The target is a ribosomal protein L7Ae/L30e/S12e/Gadd45 domain-containing protein from Eubacteriales, and the sequence shown may be one domain of it.

Target sequence: MKNPKIDAYIGFAARSRNCLGGFTGVEGAIKSKKAKLVIGDVLLKENTREKLQRMCQMHGVPIIYLEEPGSAAGKHNNLCLAILDHGLAQAIRKAYEAQGVKHDGKDR

Starting binder, a 75-residue minibinder and the first template: SIEELFDILLQAEDDEEFDRAMREIAEQYDFEEVERLADEFLESLEEEGDSEESRRIRKILIRLFIFLMDEQDDQ

Backbone model:
């Protein structure tokens, strides 16, 4: 289920130069400590998801999973994003947690 | 004017002044109006290139955006 509030935060991150898309860009942002939050698409294949999770854990970067996060950023082919602003990252996580509390059943 | 309130935000030296300006913007202008002006600021910053000042302004606009989004939720 898409969350319009999270989509709005992601969109503003992109418009303010605080969002990178694609595995290479996300990897670079994680390693340079610029990534404040990583967002993976729920459609990521398990091997790619596990690699991304290990990178985030290694560098202390939080990660969440959303439906079609790339489309919210105007990066429709990207299955992962890095949010570069701490405030936006926290706002996204807060909204994600609130969504999880209200959401019954499967993640979609 | 909204431009005057934005100038106050950009020049605010303490949290009290900053918060007051954000509240006045939220009370006087609708979300789309503020977003459009914020986008115009972001566009002009692109033309001026990357600088410490432009990064500071982007962070301020982000704080305003988050505040306005939270304000809508609390209603």

The structures and the binding outcomes below are all computed, the outcomes from predicted interfaces, and nothing here has been measured.

## Variant 1: F65V/D73W

The swaps F65V and D73W, both in helix 4 of the binder, come out behind the template in the prediction. In the template, F65 lies against A8, Y9 and F12 of the target, a greasy and partly aromatic patch. Further along the helix, D73 forms a salt bridge with the target's K5. The variant has no confidently modelled complex, so its new contacts can't be read. Valine is smaller than phenylalanine and has no ring, and tryptophan can't replace the negative charge facing K5. Either loss may contribute, but the pair was tried together and the blame can't be divided. The template stays as it was.

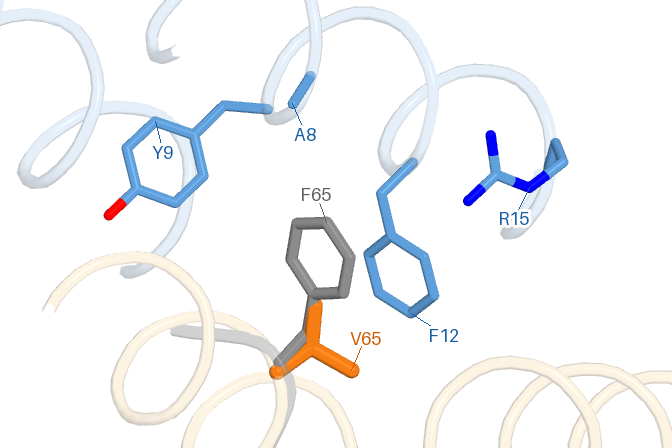
F65V in close-up, with the old side chain in gray, the new one in orange and target residues A8, Y9, F12 and R15 in blue. Dashes in these pictures mark polar contacts in a single prediction; only those that persist from model to model count as bonds in the text.

## Variant 2: I62H

Here a single swap, I62H, changes the middle of helix 4, and the variant falls far behind in the prediction. The template's I62 is a central contact, touching F12, S16, D85 and L88 of the target. With histidine there, the model no longer places the binder with confidence. Because this is the only change, the predicted loss belongs to it. The likely reason is polarity: histidine is a poorer partner than isoleucine for the hydrophobic side chains of F12 and L88. The template is kept.

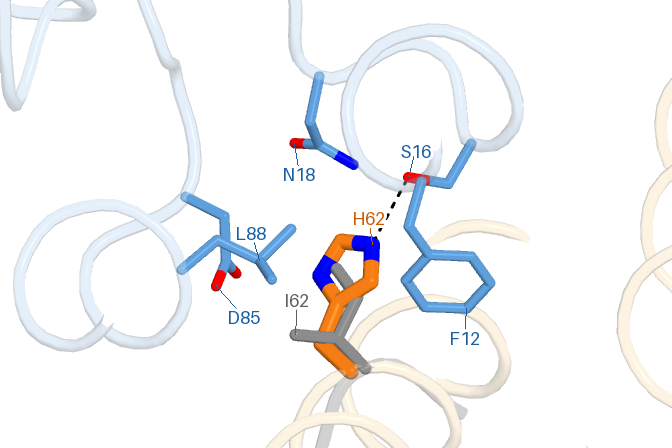
I62H in close-up, with target residues F12, S16, N18, D85 and L88.

## Variant 3: F65Y/D73V

This variant returns to two helix 4 positions with different side chains, F65Y and D73V, and comes out about level with the template. Y65 keeps its ring against the target's Y9 and F12, and its side chain gains a hydrogen bond to the backbone of A8. V73 still touches the target's K5 but can't form the salt bridge that D73 made. A gain at one site may be offsetting a loss at the other, though the pair doesn't show this separately. It does suggest that an aromatic residue at 65 remains compatible with this patch. Level isn't enough to replace the template, so F65 and D73 stay.

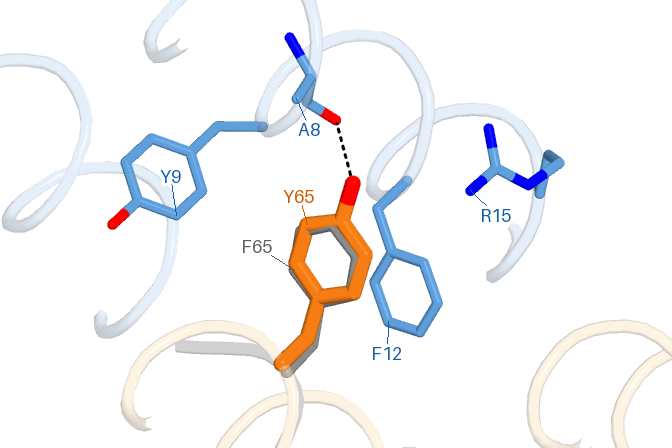
F65Y in close-up, with target residues A8, Y9, F12 and R15.

## Variant 4: L42F/L61F/I62M

Three hydrophobic residues are exchanged for other hydrophobic ones, L42F in helix 3 and L61F and I62M in helix 4, and the variant lands far behind in the prediction. In the template, L42 sits against F12, R15 and S16 of the target, I62 covers F12, S16, D85 and L88, and L61 only grazes F12. None of the new contacts can be read, since the complex isn't modelled with confidence. All three replacements keep the hydrophobic character but change the size or shape, so a problem of fit is a reasonable inference. Which swap matters most is unknown. The template doesn't change.

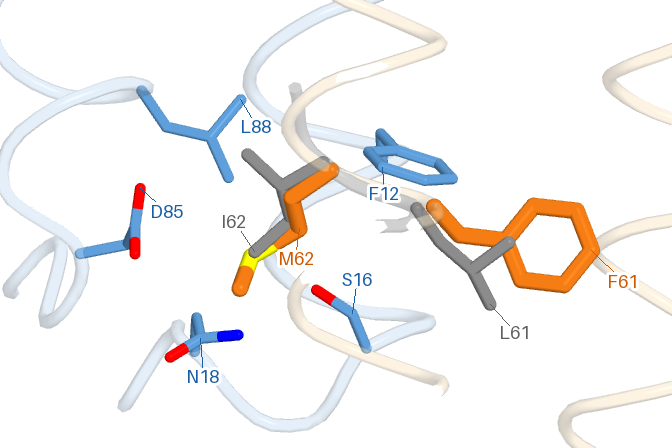
I62M and L61F in close-up, with target residues F12, S16, N18, D85 and L88.

## Variant 5: E35D/L42I/K59E

With E35D and L42I in helix 3 and K59E in helix 4, the variant comes out behind the template. D35 preserves the salt bridge to the target's R15, as expected from its matching charge. I42 still touches F12 but loses R15 and S16. K59 had paired with the target's D85, whereas E59 makes no steady contact, which fits two negative charges repelling each other. A new salt bridge between the binder's D70 and the target's K94 doesn't bring the prediction back to level. The weaker contacts at 42 and 59 are both candidates for the loss, and the earlier template carries on.

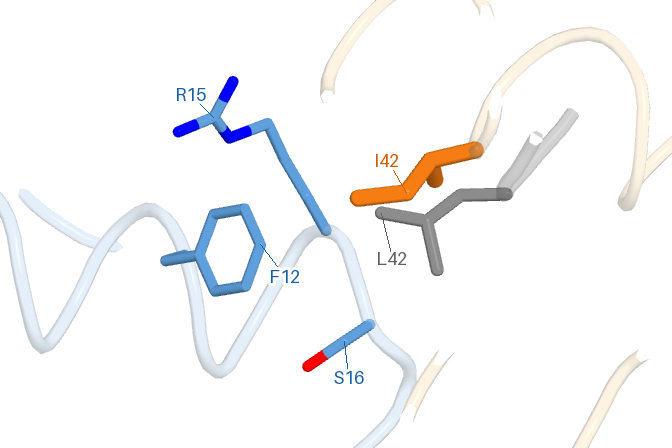
L42I in close-up, with target residues F12, R15 and S16.

## Variant 6: I60S

The lone swap I60S, in helix 4, comes out ahead in the prediction and becomes the new template. Neither I60 nor S60 has a steady contact with the target, so the interface doesn't explain the gain. Serine is smaller and more polar than isoleucine, which may suit a position that isn't buried against the target, but that is only an inference. S60 is carried forward.

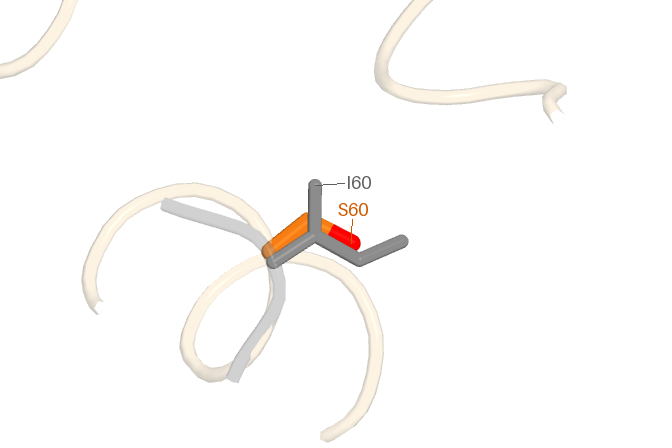
I60S in close-up, with no target residue close enough to be drawn.

## Variant 7: E43R

E43R reverses a charge in helix 3, and the prediction hardly moves: the variant is about level with the template. Neither E43 nor R43 makes a steady contact with the target. Position 43 lies next to L42 in sequence, yet it seems to be outside the working surface. That may be why even a full change of charge has little predicted effect. E43 stays.

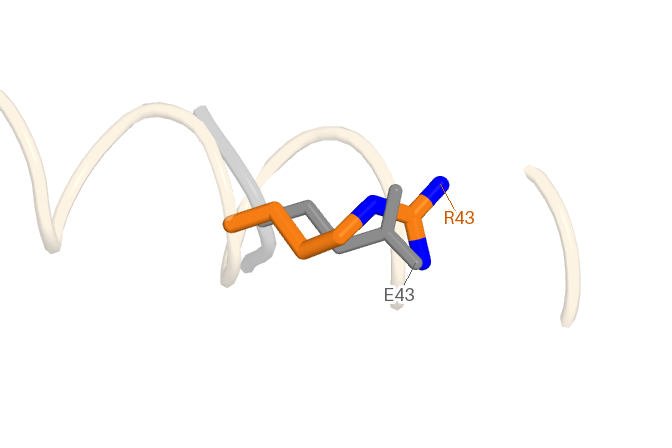
E43R in close-up, with no target residue close enough to be drawn.

## Variant 8: E46D/I62V

Two conservative swaps, E46D in helix 3 and I62V in helix 4, put this variant ahead in the prediction. D46 keeps the salt bridge to the target's R17, with the same charge on a shorter side chain. V62 still rests on F12 and L88 but gives up I62's contacts with S16 and D85. Elsewhere, the binder's R58 loses touch with S16, and D70 loses a salt bridge with K5. The predicted gain therefore comes despite fewer listed contacts, and the contacts don't explain it. What survives at 62 is the hydrophobic part of the contact. Both swaps join the template, with no way to say which one helps.

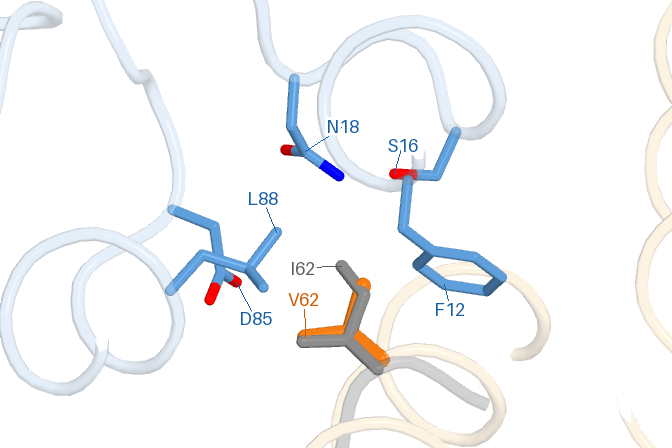
I62V in close-up, with target residues F12, S16, N18, D85 and L88.

## Variant 9: G49P

G49P, in the loop between helices 3 and 4, comes out ahead in the prediction. Neither glycine nor proline has a steady contact with the target here, so any benefit is probably indirect. Proline is much less flexible than glycine and may help hold the loop in shape, though the contacts can't confirm that. P49 enters the template.

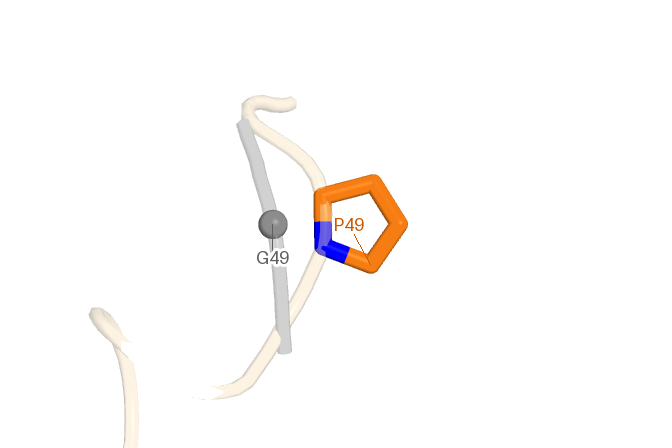
G49P in close-up, with no target residue close enough to be drawn.

## Variant 10: E52A

E52A removes a negative charge from helix 4 and leaves the prediction about where it was. E52 has no steady contact with the target, and A52 has none either. With nothing at the interface gained or lost, a level result is unsurprising. The template keeps E52.

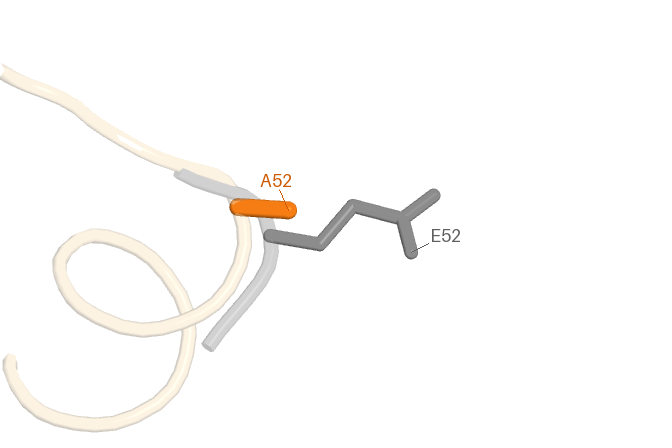
E52A in close-up, with no target residue close enough to be drawn.

## Variant 11: R58E/L61E

Both swaps here, R58E and L61E, put a negative charge into helix 4, and the variant drops far behind in the prediction. R58 lies along the target's R17 despite their like charges, while L61 only grazes F12. On charge alone, E58 might have been expected to suit R17 better. The complex isn't modelled confidently, however, so no such pairing can be claimed. A charged residue in place of L61, beside the hydrophobic F12, is a plausible cause, but the two swaps aren't separated. The template is unchanged.

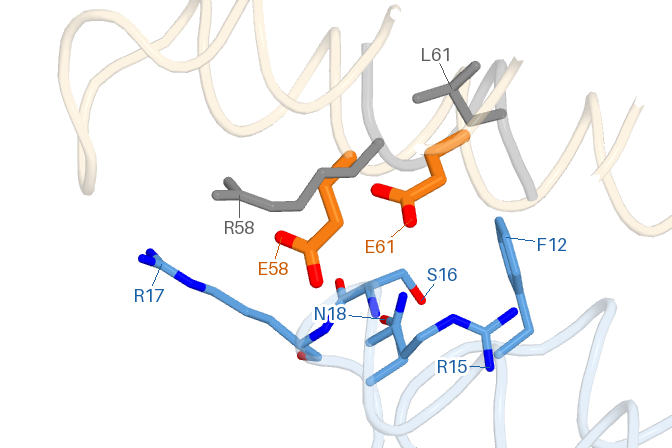
R58E and L61E in close-up, laid onto the earlier design's pose, with target residues F12, R15, S16, R17 and N18.

## Variant 12: L61A

L61A tests position 61 by itself, and this variant also comes out far behind. The direct contact hardly changes, because both L61 and A61 only graze the target's F12. The visible difference is nearby, where the binder's L42 no longer rests on R15. Alanine is much smaller than leucine, so L61 may matter mainly by supporting its neighbors in the binder. That is an inference, but the large predicted loss does belong to this swap. L61 remains.

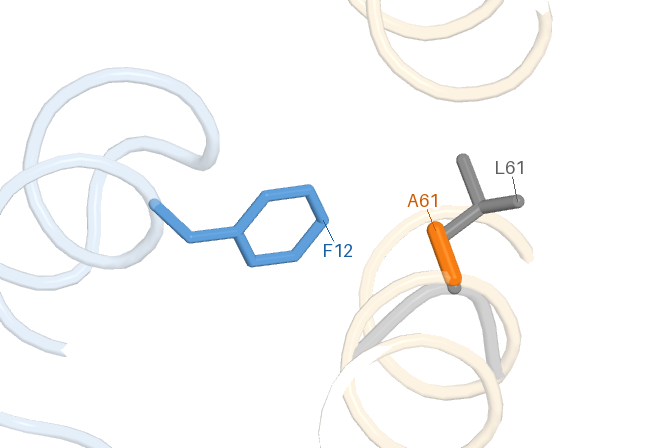
L61A in close-up, with target residue F12.

## Variant 13: M69A

M69A, another single swap in helix 4, leaves the variant far behind in the prediction. M69 reaches K5, A8 and Y9 of the target, while A69 keeps only Y9. The likely reason is size, since alanine is too short to cover the same surface. M69 stays in the template.

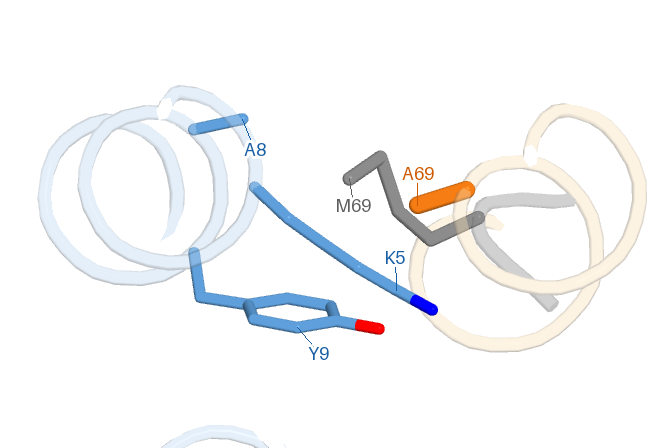
M69A in close-up, with target residues K5, A8 and Y9.

## Variant 14: K59N/M69V

K59N and M69V, both in helix 4, give a variant that is again far behind in the prediction. V69 holds on to K5 and Y9 of the target but loses A8. At 59, lysine only grazes D85 in this template's model, and asparagine does the same, though without the positive charge. The binder's D73 also loses its salt bridge with K5. New contacts from P49 to R17 and from I66 to Y9 and A91 don't make up for this. Valine is smaller than methionine, which may again leave the patch less well covered, but K59N could share the blame. The template keeps K59 and M69.

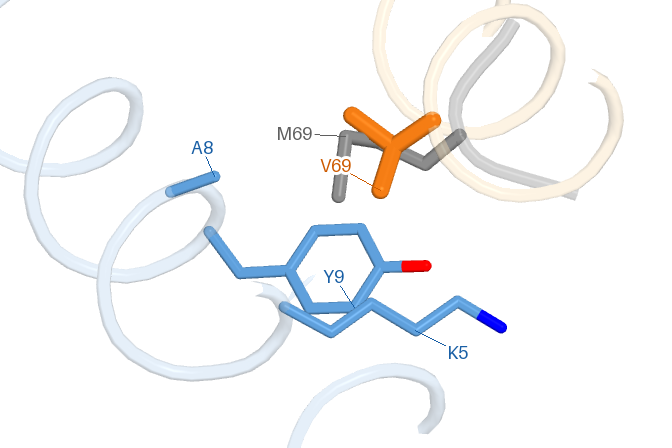
M69V in close-up, with target residues K5, A8 and Y9.

## Variant 15: E53A/D70E/D74N

The swaps are E53A and D70E in helix 4 and D74N in the loop after it, and together they come out ahead in the prediction. Positions 53 and 74 have no steady target contact before or after. D70 forms a salt bridge with the target's K5, whereas E70 only brushes Y9 and K94. The one visible interface change is thus a lost salt bridge, which doesn't explain a gain. K5 still has D73 as a partner, so the loss may cost little. All three swaps are carried forward as a group, with no single one credited.

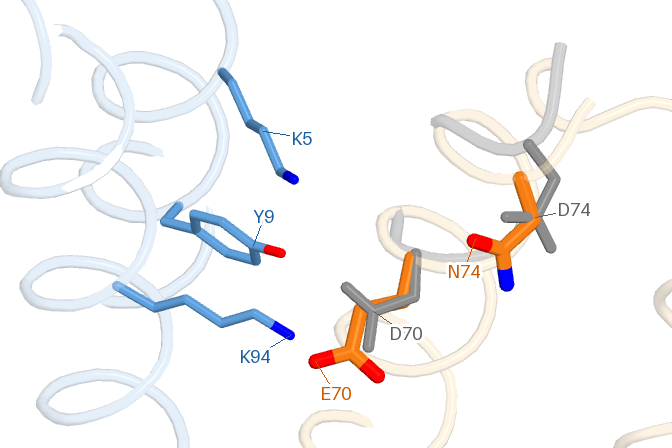
D70E and D74N in close-up, with target residues K5, Y9 and K94.

## Variant 16: E3K/D15E/L37M

E3K in helix 1, D15E in helix 2 and L37M in helix 3 make a variant that comes out ahead. None of the three positions has a steady contact with the target, with either the old or the new residue. The listed interface change is that the binder's A38, next to position 37, now rests on F12. That small hydrophobic contact may help, but it can't be traced to one swap. All three enter the template.

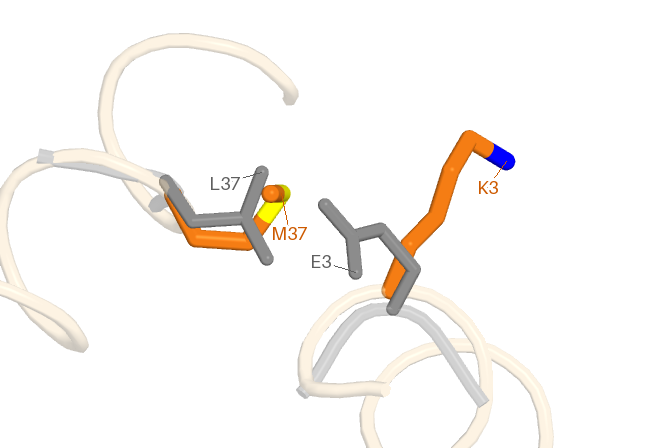
E3K and L37M in close-up, with no target residue close enough to be drawn.

## Variant 17: D39Q/R58K/V62Q

D39Q in helix 3 joins R58K and V62Q in helix 4, and the variant comes out far behind in the prediction. D39 forms a salt bridge with the target's R15, R58 lies along R17, and V62 rests on F12 and L88. The new complex has no confident model. Glutamine has no charge to offer R15 at position 39, and at 62 it is polar where the target is hydrophobic. Either could hurt, while R58K keeps the positive charge, and the three can't be separated. The template stands.

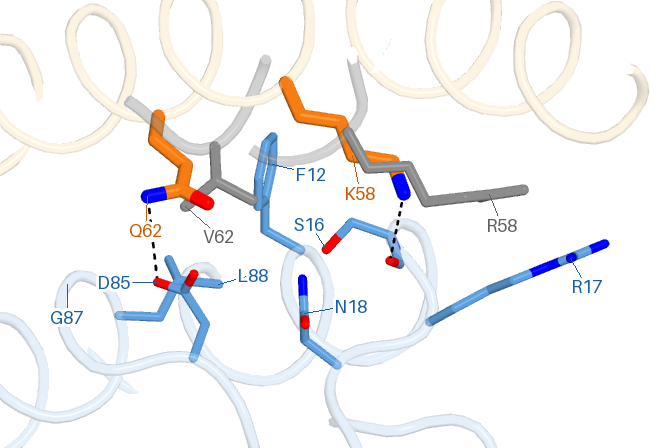
V62Q and R58K in close-up, with target residues F12, S16, R17, N18, D85, G87 and L88.

## The final design

The best design overall is the template from variant 16, predicted to be far better than the starting binder. It carries I60S, E46D/I62V, G49P, E53A/D70E/D74N and E3K/D15E/L37M.

Final binder: SIKELFDILLQAEDEEEFDRAMREIAEQYDFEEVERMADEFLESLDEEPDSEASRRIRKSLVRLFIFLMEEQDNQ

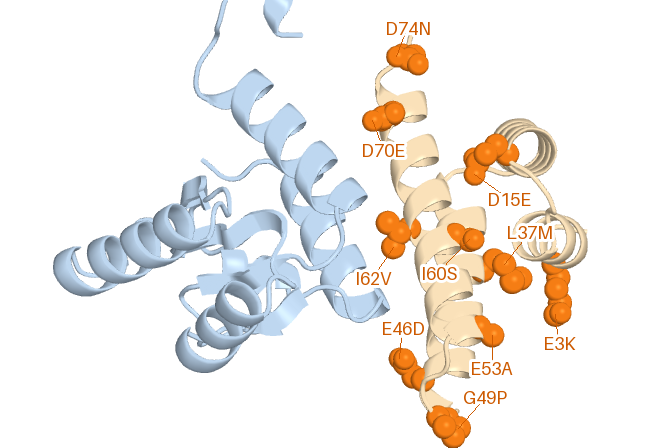
The whole final complex, with the target in pale blue, the binder in pale orange and the side chains that differ from the start as orange spheres.

## What this target wants from a binder

The predictions favor a hydrophobic strip on helix 4, flanked by charges that complement the target's. At 62, a branched hydrophobic residue facing F12 and L88 does best: isoleucine and valine both work, histidine alone is heavily penalized, and methionine and glutamine appear only in losing groups. At 65, keep an aromatic ring for Y9 and F12. At 69, keep methionine's length and bulk, since alanine alone costs a great deal. Leucine is the safest choice at 42, although its replacements were never tested alone. Keep leucine at 61 too, even though it hardly meets the target.

Around that strip, the target's R15 and R17 call for negative partners at 35, 39 and 46, where aspartate can stand in for glutamate at 46. K5 is matched by D73, and D85 by a positive residue at 59. R58 is best left alone, though its swaps were tried only in company.

Avoid polar or charged residues in the hydrophobic strip, and avoid trimming its large side chains. Positions away from the target are worth exploring too: I60S and G49P each improve the prediction without a steady target contact, for reasons the contacts don't show.